# Substitutions in an antibody Fv directed at a bacterial BrnT family toxin

The target was a bacterial toxin of the BrnT family, with the sequence: MEFEWDDDKAAANLRKHGVAFEDAVRVFFDPLAIREQDRVVDGEERWQIIGTIGGYTLLLVAHTTTDQNNGKELIRIISARKAEKIERRRYEAS

The starting design was an antibody Fv, with heavy and light variable domains: VH: EVQLVESGGGLVQPGGSLRLSCAASGYTFRRYVMNWVRQAPGKGLEWMGWIVSGNSNTIYADSVKGRFTFSLDTSKSTAYLQMNSLRAEDTAVYYCARQYSENSIDYWGQGTLVTVSS VL: DIQMTQSPSSLSASVGDRVTITCKASQNIYNYLAWYQQKPGKAPKALIYSASSLQSGVPYRFSGSGSGTDFTLTISSLQPEDFATYYCQQYYGFTITFGQGTKVEIK

A model of the two together, with the target as the first chain:
């Protein structure tokens, strides 16, 4: 997997949600993560992943995904925030 | 309070099959990842793969793909390792080892010895 | 696969000595490195996670340092109960790799 994002969006997300996209990357390596297709926006499939960083902080991360010519998945992070109660319940019930 | 107890090890002939069990207690079984790790006599630790206790998602190390299968019985809080087509080089102590989410392993079982010999 | 190489393979030391064990990763694993202690005939026991964080119940004489590719486990004053084999382990990706082990023997 490879990761990318818009730097201005990352800065805005850090101000708004207190979550750095650099830290949010770790969610994609949580074996317990729940990944769902959310919606299509302007012909682009949007996904959500719920997973932990450091075992203790549960995040919801909005992203897109693209298969690259090198065989690696490219993940573009759109937003990241701490999970709400309902999302935590979903993660813990799975 | 967390306990992992492996069982089912023993002597088996080459080409044979064996199923190991890992009985877990003292924690919420389905919320963790269970790793299988083996150690040949006098050798280091070799990771074999993991299974998510809640949803059965699995990853196998290349060395065991195709011959070994992980499974679960969540009602018994038990993980299983099915080993087929056993070879002498599979002789080892087999451990189960607990992992929370993307963290490192925090608890190990005592291990169970598998000996593959004619 | 990420290879983990430990140095030395074995060492002899006296009670009270400072012991240093190193571990090198074949690529950047950031701080996703753990250390385990294994005594003869026993299962491994977790010592360090996240390169430098001490597992609960582990004596303060154990410490970990490093990031990226180069990591160190230090025992500040070796005790008789520290006779064991030590393994580093990476957990950066979905796969796990152990170092080959370092045997610590008491002189």
């Amino acid at each position: 997997m490879e990761f990318e994002w818009d730097d201005d969006k990352a800065a805005a997300n850090l101000r708004k949600h207190g979550v750095a996209f650099e830290d949010a990357v770790r969610v994609f390596f949580d074996p317990l993560a729940i990944r769902e297709q959310d919606r299509v926006v302007d012909g682009e499939e949007r996904w959500q992943i719920i997973g932990t960083i450091g075992g203790y902080t549960l995040l919801l991360v909005a992203h897109t995904t693209t298969d690259q010519n090198n065989g690696k998945e490219l993940i573009r992070i759109i937003s990241a925030r701490k999970a709400e109660k309902i999302e935590r319940r979903r993660y813990e019930a799975s | 309070e967390v306990q992992l107890v492996e069982s089912g090890g023993g002597l088996v002939q080459p080409g044979g099959s064996l199923r190991l069990s890992c009985a877990a207690s003292g924690y919420t079984f389905r919320r963790y990842v269970m790793n299988w790790v083996r150690q040949a006599p006098g050798k280091g630790l070799e990771w074999m793969g993991w299974i998510v206790s809640g949803n059965s998602n699995t990853i196998y190390a290349d060395s065991v793909k195709g011959r070994f299968t992980f499974s679960l019985d969540t009602s018994k809080s038990t993980a299983y390792l099915q080993m087929n087509s056993l070879r002498a080089e599979d002789t080892a102590v087999y451990y189960c080892a607990r992992q929370y989410s993307e963290n490192s392993i925090d608890y190990w079982g005592q291990g169970t010895l598998v000996t593959v010999s004619s | 696969d990420i290879q983990m190489t430990q140095s030395p393979s074995s060492l002899s030391a006296s009670v009270g000595d400072r012991v240093t064990i190193t571990c090198k990763a074949s690529q950047n694993i950031y701080n996703y490195l753990a250390w385990y202690q294994q005594k003869p005939g026993k299962a491994p026991k977790a010592l360090i996670y996240s390169a430098s964080s001490l597992q609960s119940g582990v004596p303060y004489r154990f410490s970990g340092s490093g990031s990226g590719t180069d990591f160190t486990l230090t025992i500040s004053s070796l005790q008789p109960e520290d006779f064991a084999t030590y393994y580093c382990q990476q957990y950066y990706g979905f796969t796990i790799t152990f170092g080959q082990g370092t045997k610590v023997e008491i002189k």

The site on the target comprised a helical stretch (E22, D23, V25, R26, F28, F29), the following loop (D30, P31, L32), a strand and its turn (T52 to G55), the C-terminal end (Y91 to S94) and M1. Antibody residues are labelled heavy or light and numbered sequentially along each chain. All structures and outcomes described here are model predictions, untested by experiment.

## Heavy N103→D

Heavy N103, in CDR-H3, only grazed target G54 and G55. With aspartate in its place, binding was predicted to be poorer than in the starting design. The new side chain lay just as loosely against the glycines, so the contacts did not explain the loss.

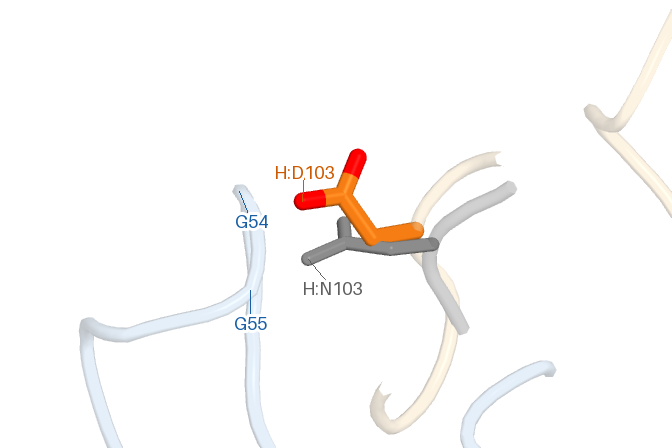
Heavy N103→D beside target G54 and G55, with the old side chain in gray, the new one in orange and target residues in blue. Only one of the repeated predictions is pictured each time, with dashes for its possible hydrogen bonds; the description keeps to bonds found in a majority of the models.

## Heavy S101→Y

Heavy S101, also in CDR-H3, lay against target T52 and hydrogen-bonded to it. The model suggested that tyrosine left affinity about where it was. The ring packed against target L32, T52, G55 and Y91, but the hydrogen bond disappeared and heavy R31 lost its hold on target Y91. Gains and losses may have cancelled, and the starting design was retained.

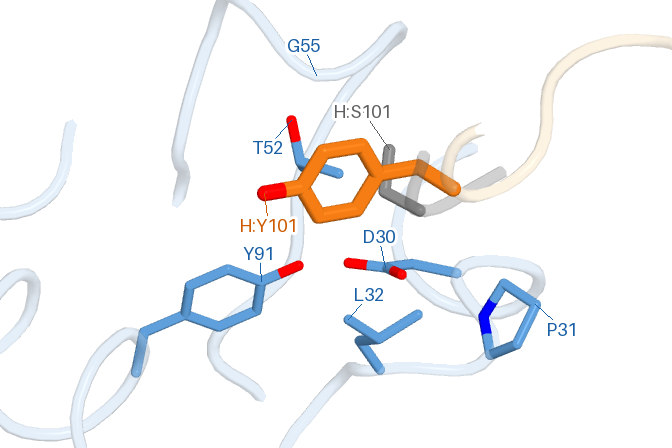
Heavy S101→Y among target L32, T52, G55 and Y91.

## Heavy R31→D

Heavy R31, in CDR-H1, packed against target Y91 and E92 and hydrogen-bonded to their backbone. Computed against the starting design, aspartate was strongly negative for binding. It merely brushed target L32, and heavy R30 lost its bond to the target E92 backbone. A short, acidic side chain could presumably neither reach the helix end nor donate hydrogen bonds to its carbonyls.

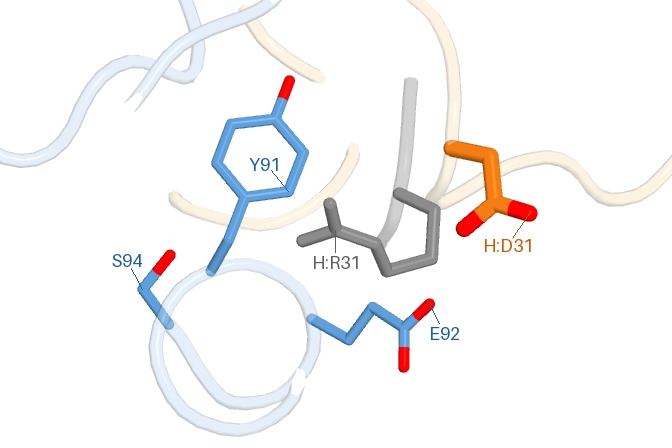
Heavy R31→D near target Y91, E92 and S94.

## Heavy S101→P, heavy E102→G and light Y30→L

Heavy S101 bonded to target T52. Heavy E102 formed a salt bridge with target R26, packed against R26, D30 and I53, and bonded to the G54 and G55 backbone. Light Y30, in CDR-L1, had no steady contact. With all three substitutions made, binding was predicted to be better, and this candidate became the best design so far.

Heavy P101 rested on target L32, heavy G102 kept only a backbone hydrogen bond to target R26, and light L30 reached target E22. Heavy N55 gained a bond to the target P31 backbone, heavy N103 settled on target G54 and light Y92 packed against target R26, although some heavy-chain contacts elsewhere were lost. The salt bridge was evidently dispensable. CDR-H3 may have fitted more comfortably, but no single substitution could be credited.

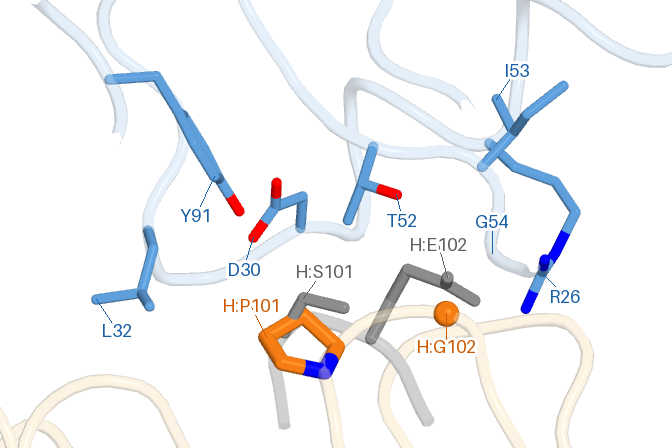
Heavy E102→G and S101→P near target R26, D30, L32, T52 and I53.

## Heavy N55→I

Heavy N55, in CDR-H2, now hydrogen-bonded to the backbone of target P31. The model suggested that isoleucine left affinity essentially unchanged, and it was not adopted. It made no steady contact, but heavy N57 took over the bond, perhaps compensating, and light Y32 bonded to the target I53 backbone.

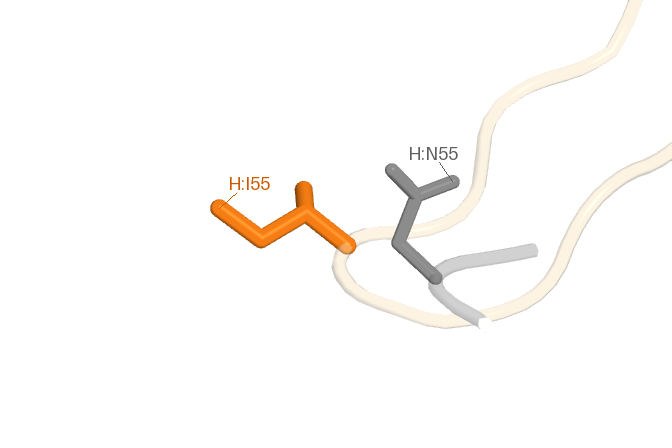
Heavy N55→I, with the old binder laid onto the new pose and no target residue close enough to draw.

## Heavy P101→S

Heavy P101 lay against target L32. Computed against the best design so far, the return to serine was flat for binding, so proline stayed. Serine kept the L32 contact and hydrogen-bonded to target D30. Proline therefore seemed unnecessary for the earlier gain, which more probably involved heavy G102, light L30 or both.

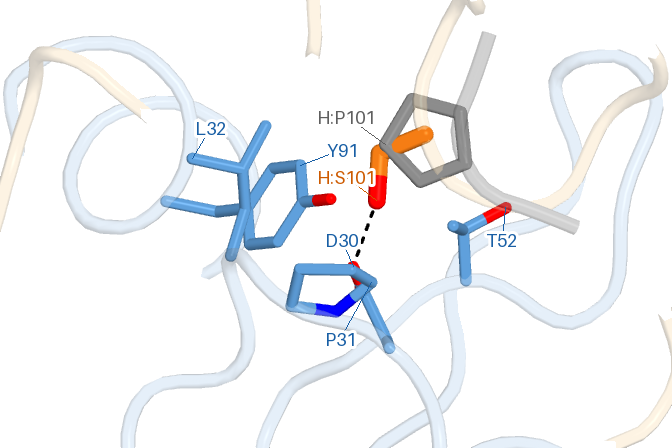
Heavy P101→S near target D30, P31 and L32.

## Heavy R30→L, heavy N55→M and light L30→Y

Heavy R30 and N55 bonded to the backbone of target E92 and P31, respectively, and light L30 touched target E22. With these substitutions made, binding was predicted to be much poorer. Light Y30 still met E22, but both hydrogen bonds vanished and heavy R31 no longer packed against E92. Since heavy position 55 had tolerated isoleucine, losing the arginine was a plausible cause, though it was not isolated.

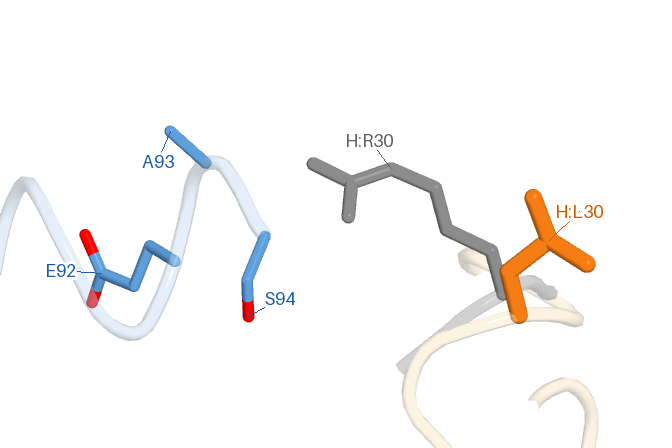
Heavy R30→L beside target E92, A93 and S94.

## Light Y32→K

Light Y32, in CDR-L1, packed against target R26. The model suggested that lysine left affinity far lower than before. It still touched R26 but brought a like charge close to it, probably causing repulsion. Heavy R31 also lost its bond to target Y91, and heavy P101 left target L32.

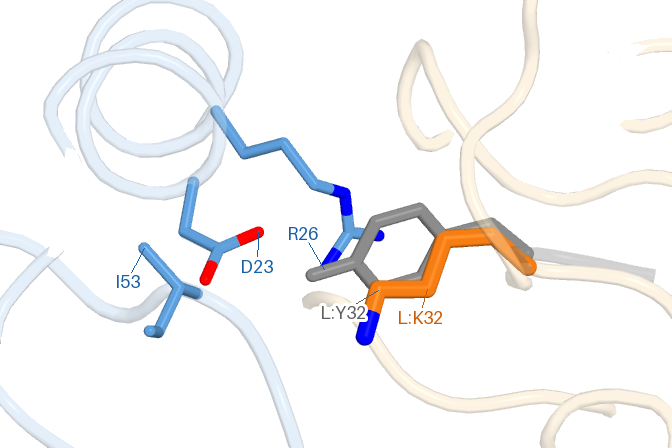
Light Y32→K near target D23, R26 and I53.

## Light Y32→F

This candidate removed only the hydroxyl from the ring lying on target R26. Computed against the best design so far, the outcome was strongly negative for binding. Phenylalanine kept that packing, yet heavy R31 and N55 lost their hydrogen bonds to the target. The hydroxyl may have helped steady the pose, but the local contacts did not explain so large an effect.

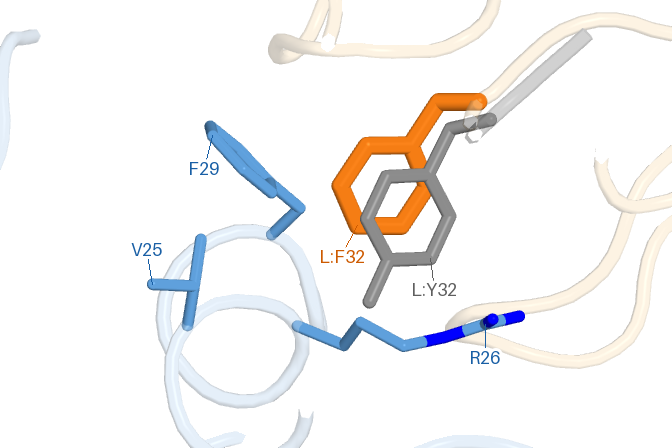
Light Y32→F near target V25, R26 and F29, with the old binder laid onto the new pose.

## Heavy R31→Q

Heavy R31 still bonded to the target Y91 backbone and packed against Y91 and E92. With glutamine there, binding was predicted to be poorer. The new residue only skimmed target L32, suggesting that a neutral hydrogen-bond donor could not replace arginine's reach and charge.

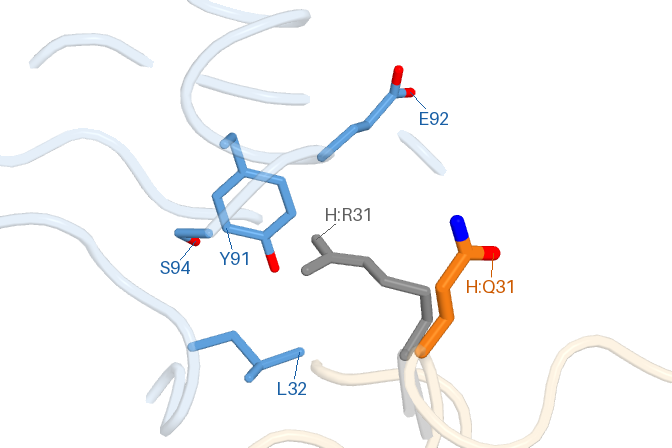
Heavy R31→Q near target L32, Y91 and E92.

## Heavy V33→I, heavy N103→D and light Y32→F

Heavy V33 scarcely met target P31, heavy N103 lay on target G54 and bonded to the G55 backbone, and light Y32 rested on target R26. The model suggested that the combination left affinity where it was, and it was not kept. Heavy I33 packed against P31, while the other positions retained their contacts. Because light Y32→F alone had been costly, one or both heavy substitutions apparently offset it.

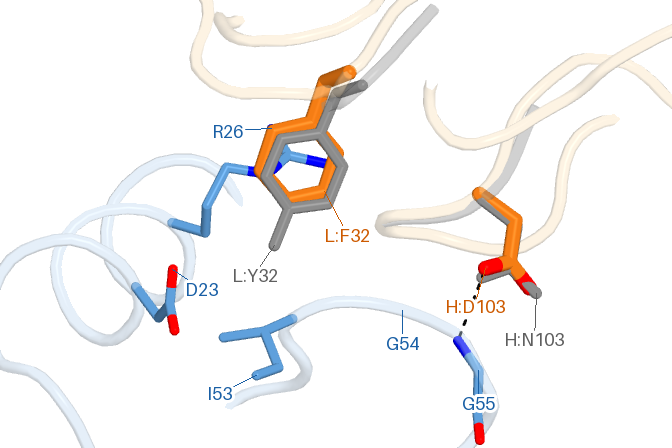
Heavy N103→D and light Y32→F near target R26, G54 and G55.

## Heavy R31→T

Threonine next replaced the arginine that lay along target Y91 and E92. Computed against the best design so far, it was strongly negative for binding. It barely reached target L32, and heavy P101 lost contact with that leucine. Again, the side chain seemed too short to engage the helix end.

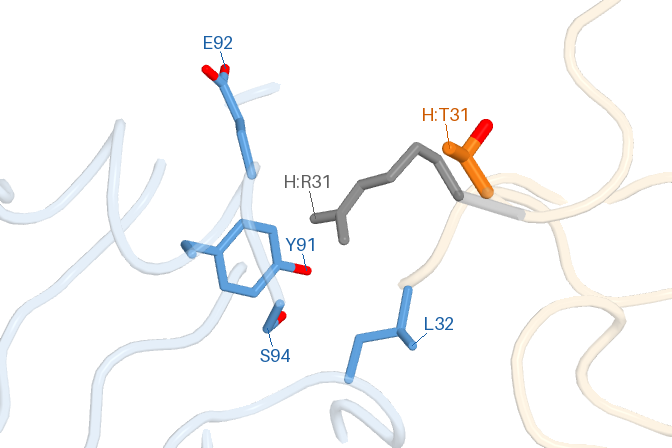
Heavy R31→T near target L32, Y91 and E92.

## Heavy V33→P, heavy Y100→T and light Y92→R

Heavy V33 was marginally in contact with target P31, as was heavy Y100 with target Y56 and Y91. Light Y92, in CDR-L3, packed against target R26 and F29 and bonded to R26 through its backbone. With all three replaced, binding was predicted to be much poorer, and no reliable pose emerged. Arginine might have repelled R26, or proline distorted the heavy domain, but neither explanation could be checked.

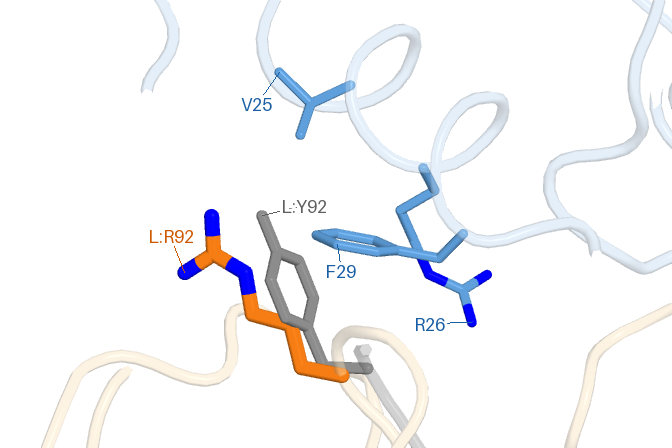
Light Y92→R near target V25, R26 and F29, with the variant laid onto the earlier design's pose.

## Heavy N103→D in the altered CDR-H3

Heavy N103, now following P101 and G102, lay on target G54 and bonded to the G55 backbone. The model suggested that aspartate left affinity higher than before, and this candidate became the best design so far. The contacts were unchanged. A carboxylate may accept a backbone hydrogen bond more strongly than an amide does. In the starting design, where the same substitution was unfavorable, that bond was absent and acidic heavy E102 sat next door.

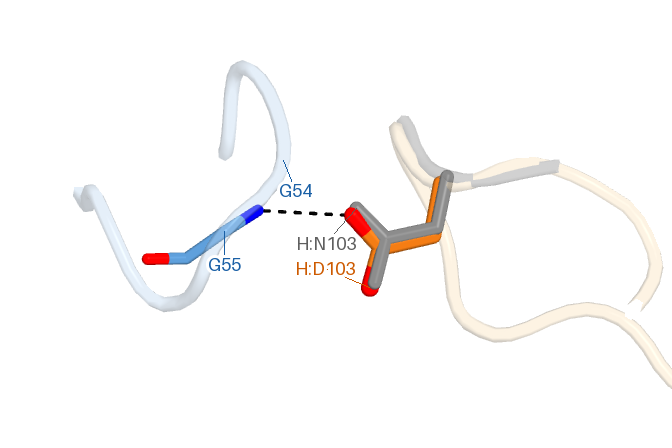
Heavy N103→D beside target G54 and G55.

## Heavy R31→G

This candidate removed the side chain that held target Y91 and E92. Computed against the best design so far, the outcome was negative for binding. Glycine only grazed target L32, and heavy P101 lost its packing there. As with the other replacements, the loss of arginine's contacts was the likely cause.

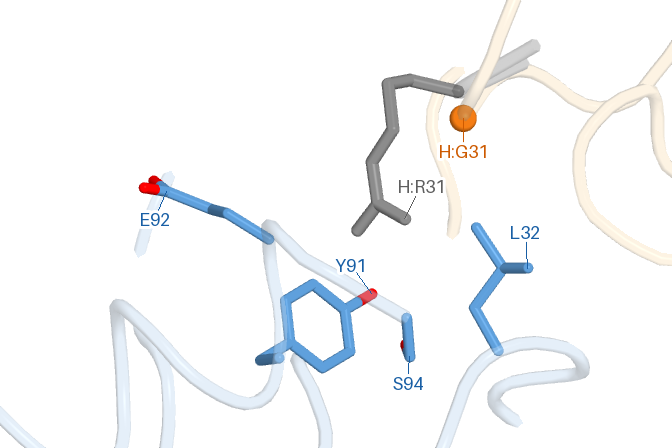
Heavy R31→G near target L32, Y91 and E92.

## Heavy V52→H, heavy P101→H and light Y92→E

Heavy V52 packed against target P31 and L32, heavy P101 against L32, and light Y92 against target R26 and F29. With these substitutions made, binding was predicted to be much poorer, and the model could not place the antibody with confidence. Putting polar groups at several largely nonpolar contacts may have been responsible, but their effects were inseparable.

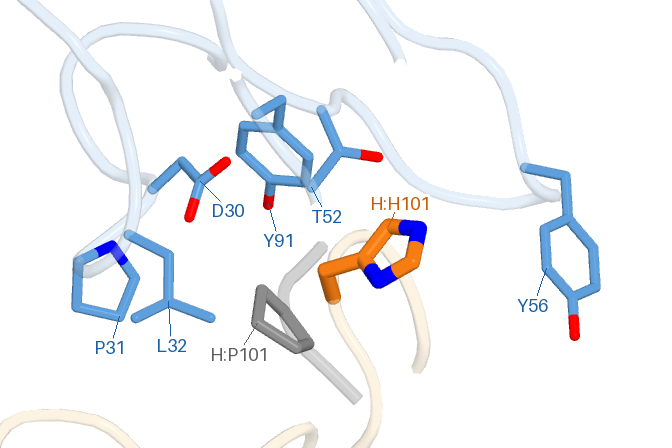
Heavy P101→H near target D30, P31, L32 and T52, with the variant laid onto the earlier design's pose.

## Heavy N55→I alongside heavy D103

By this stage heavy N55 only brushed target P31 and L32. The model suggested that isoleucine left affinity higher than before, making this candidate the best design so far. Isoleucine again had no steady contact, while heavy N57 bonded to the target P31 backbone. This time asparagine had no hydrogen bond to surrender, which may explain why a formerly neutral exchange helped.

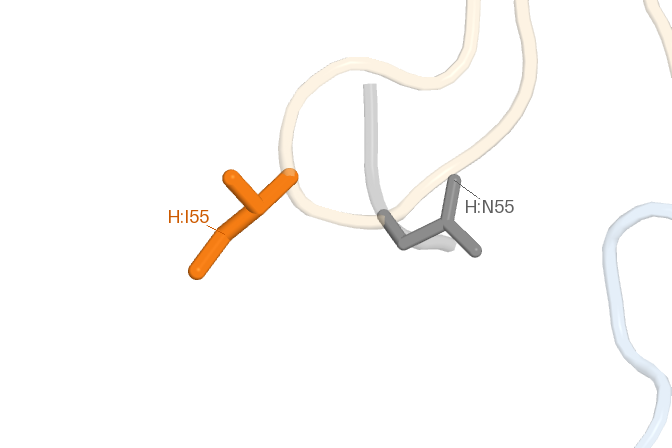
Heavy N55→I, with the old binder laid onto the new pose and no target residue near enough to show.

## Heavy D103→S

Heavy D103 rested on target G54 and bonded to the G55 backbone. Computed against the best design so far, serine was strongly negative for binding. It preserved the hydrogen bond but lost the packing, and light L30 lost contact with target D23. A bond alone seemed insufficient without aspartate's size and perhaps its charge.

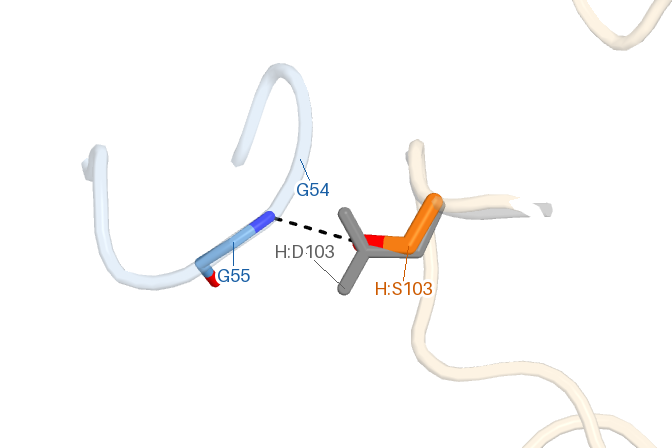
Heavy D103→S beside target G54 and G55.

## The final design and what the predictions favored

The best design overall carried heavy N55→I, S101→P, E102→G and N103→D, together with light Y30→L. It was predicted to bind far better than the starting design, with a confidently modelled interface.

Its sequences were: VH: EVQLVESGGGLVQPGGSLRLSCAASGYTFRRYVMNWVRQAPGKGLEWMGWIVSGISNTIYADSVKGRFTFSLDTSKSTAYLQMNSLRAEDTAVYYCARQYPGDSIDYWGQGTLVTVSS VL: DIQMTQSPSSLSASVGDRVTITCKASQNILNYLAWYQQKPGKAPKALIYSASSLQSGVPYRFSGSGSGTDFTLTISSLQPEDFATYYCQQYYGFTITFGQGTKVEIK

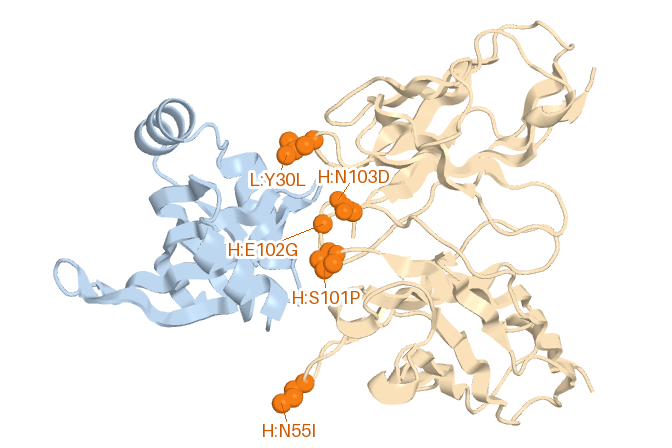
The final complex, with the target in pale blue, the binder in pale orange and side chains that differ from the start as orange spheres.

At the target's C-terminal end, the predictions favored long, basic hydrogen-bond donors. Heavy R31 held target Y91 and E92, and every replacement tried was unfavorable. Heavy R30 bonded to the target E92 and S94 backbone, though it was never varied alone.

Target P31 and L32 were covered by nonpolar heavy W50, V52 and P101, with heavy N57 bonding to the backbone and isoleucine preferred at heavy 55 late in the series. Serine served equally well at heavy 101. At target G54 and G55, the predictions favored heavy D103, provided it followed the altered loop containing heavy G102.

Target R26 was held without a salt bridge, by backbone hydrogen bonds from heavy G102 and light Y91 and Y92, and by the rings of light Y32 and Y92. In the final model, light Y32 also bonded to target D23, light L30 lay on target E22 and D23, and light F94 covered target M1 and F29.

The predictions thus argued against shortening heavy R31, shrinking heavy D103, placing positive charge beside target R26, or removing the light Y32 hydroxyl without compensation. Combinations that put charge at light 92 were also disfavored, although that position was never tested alone.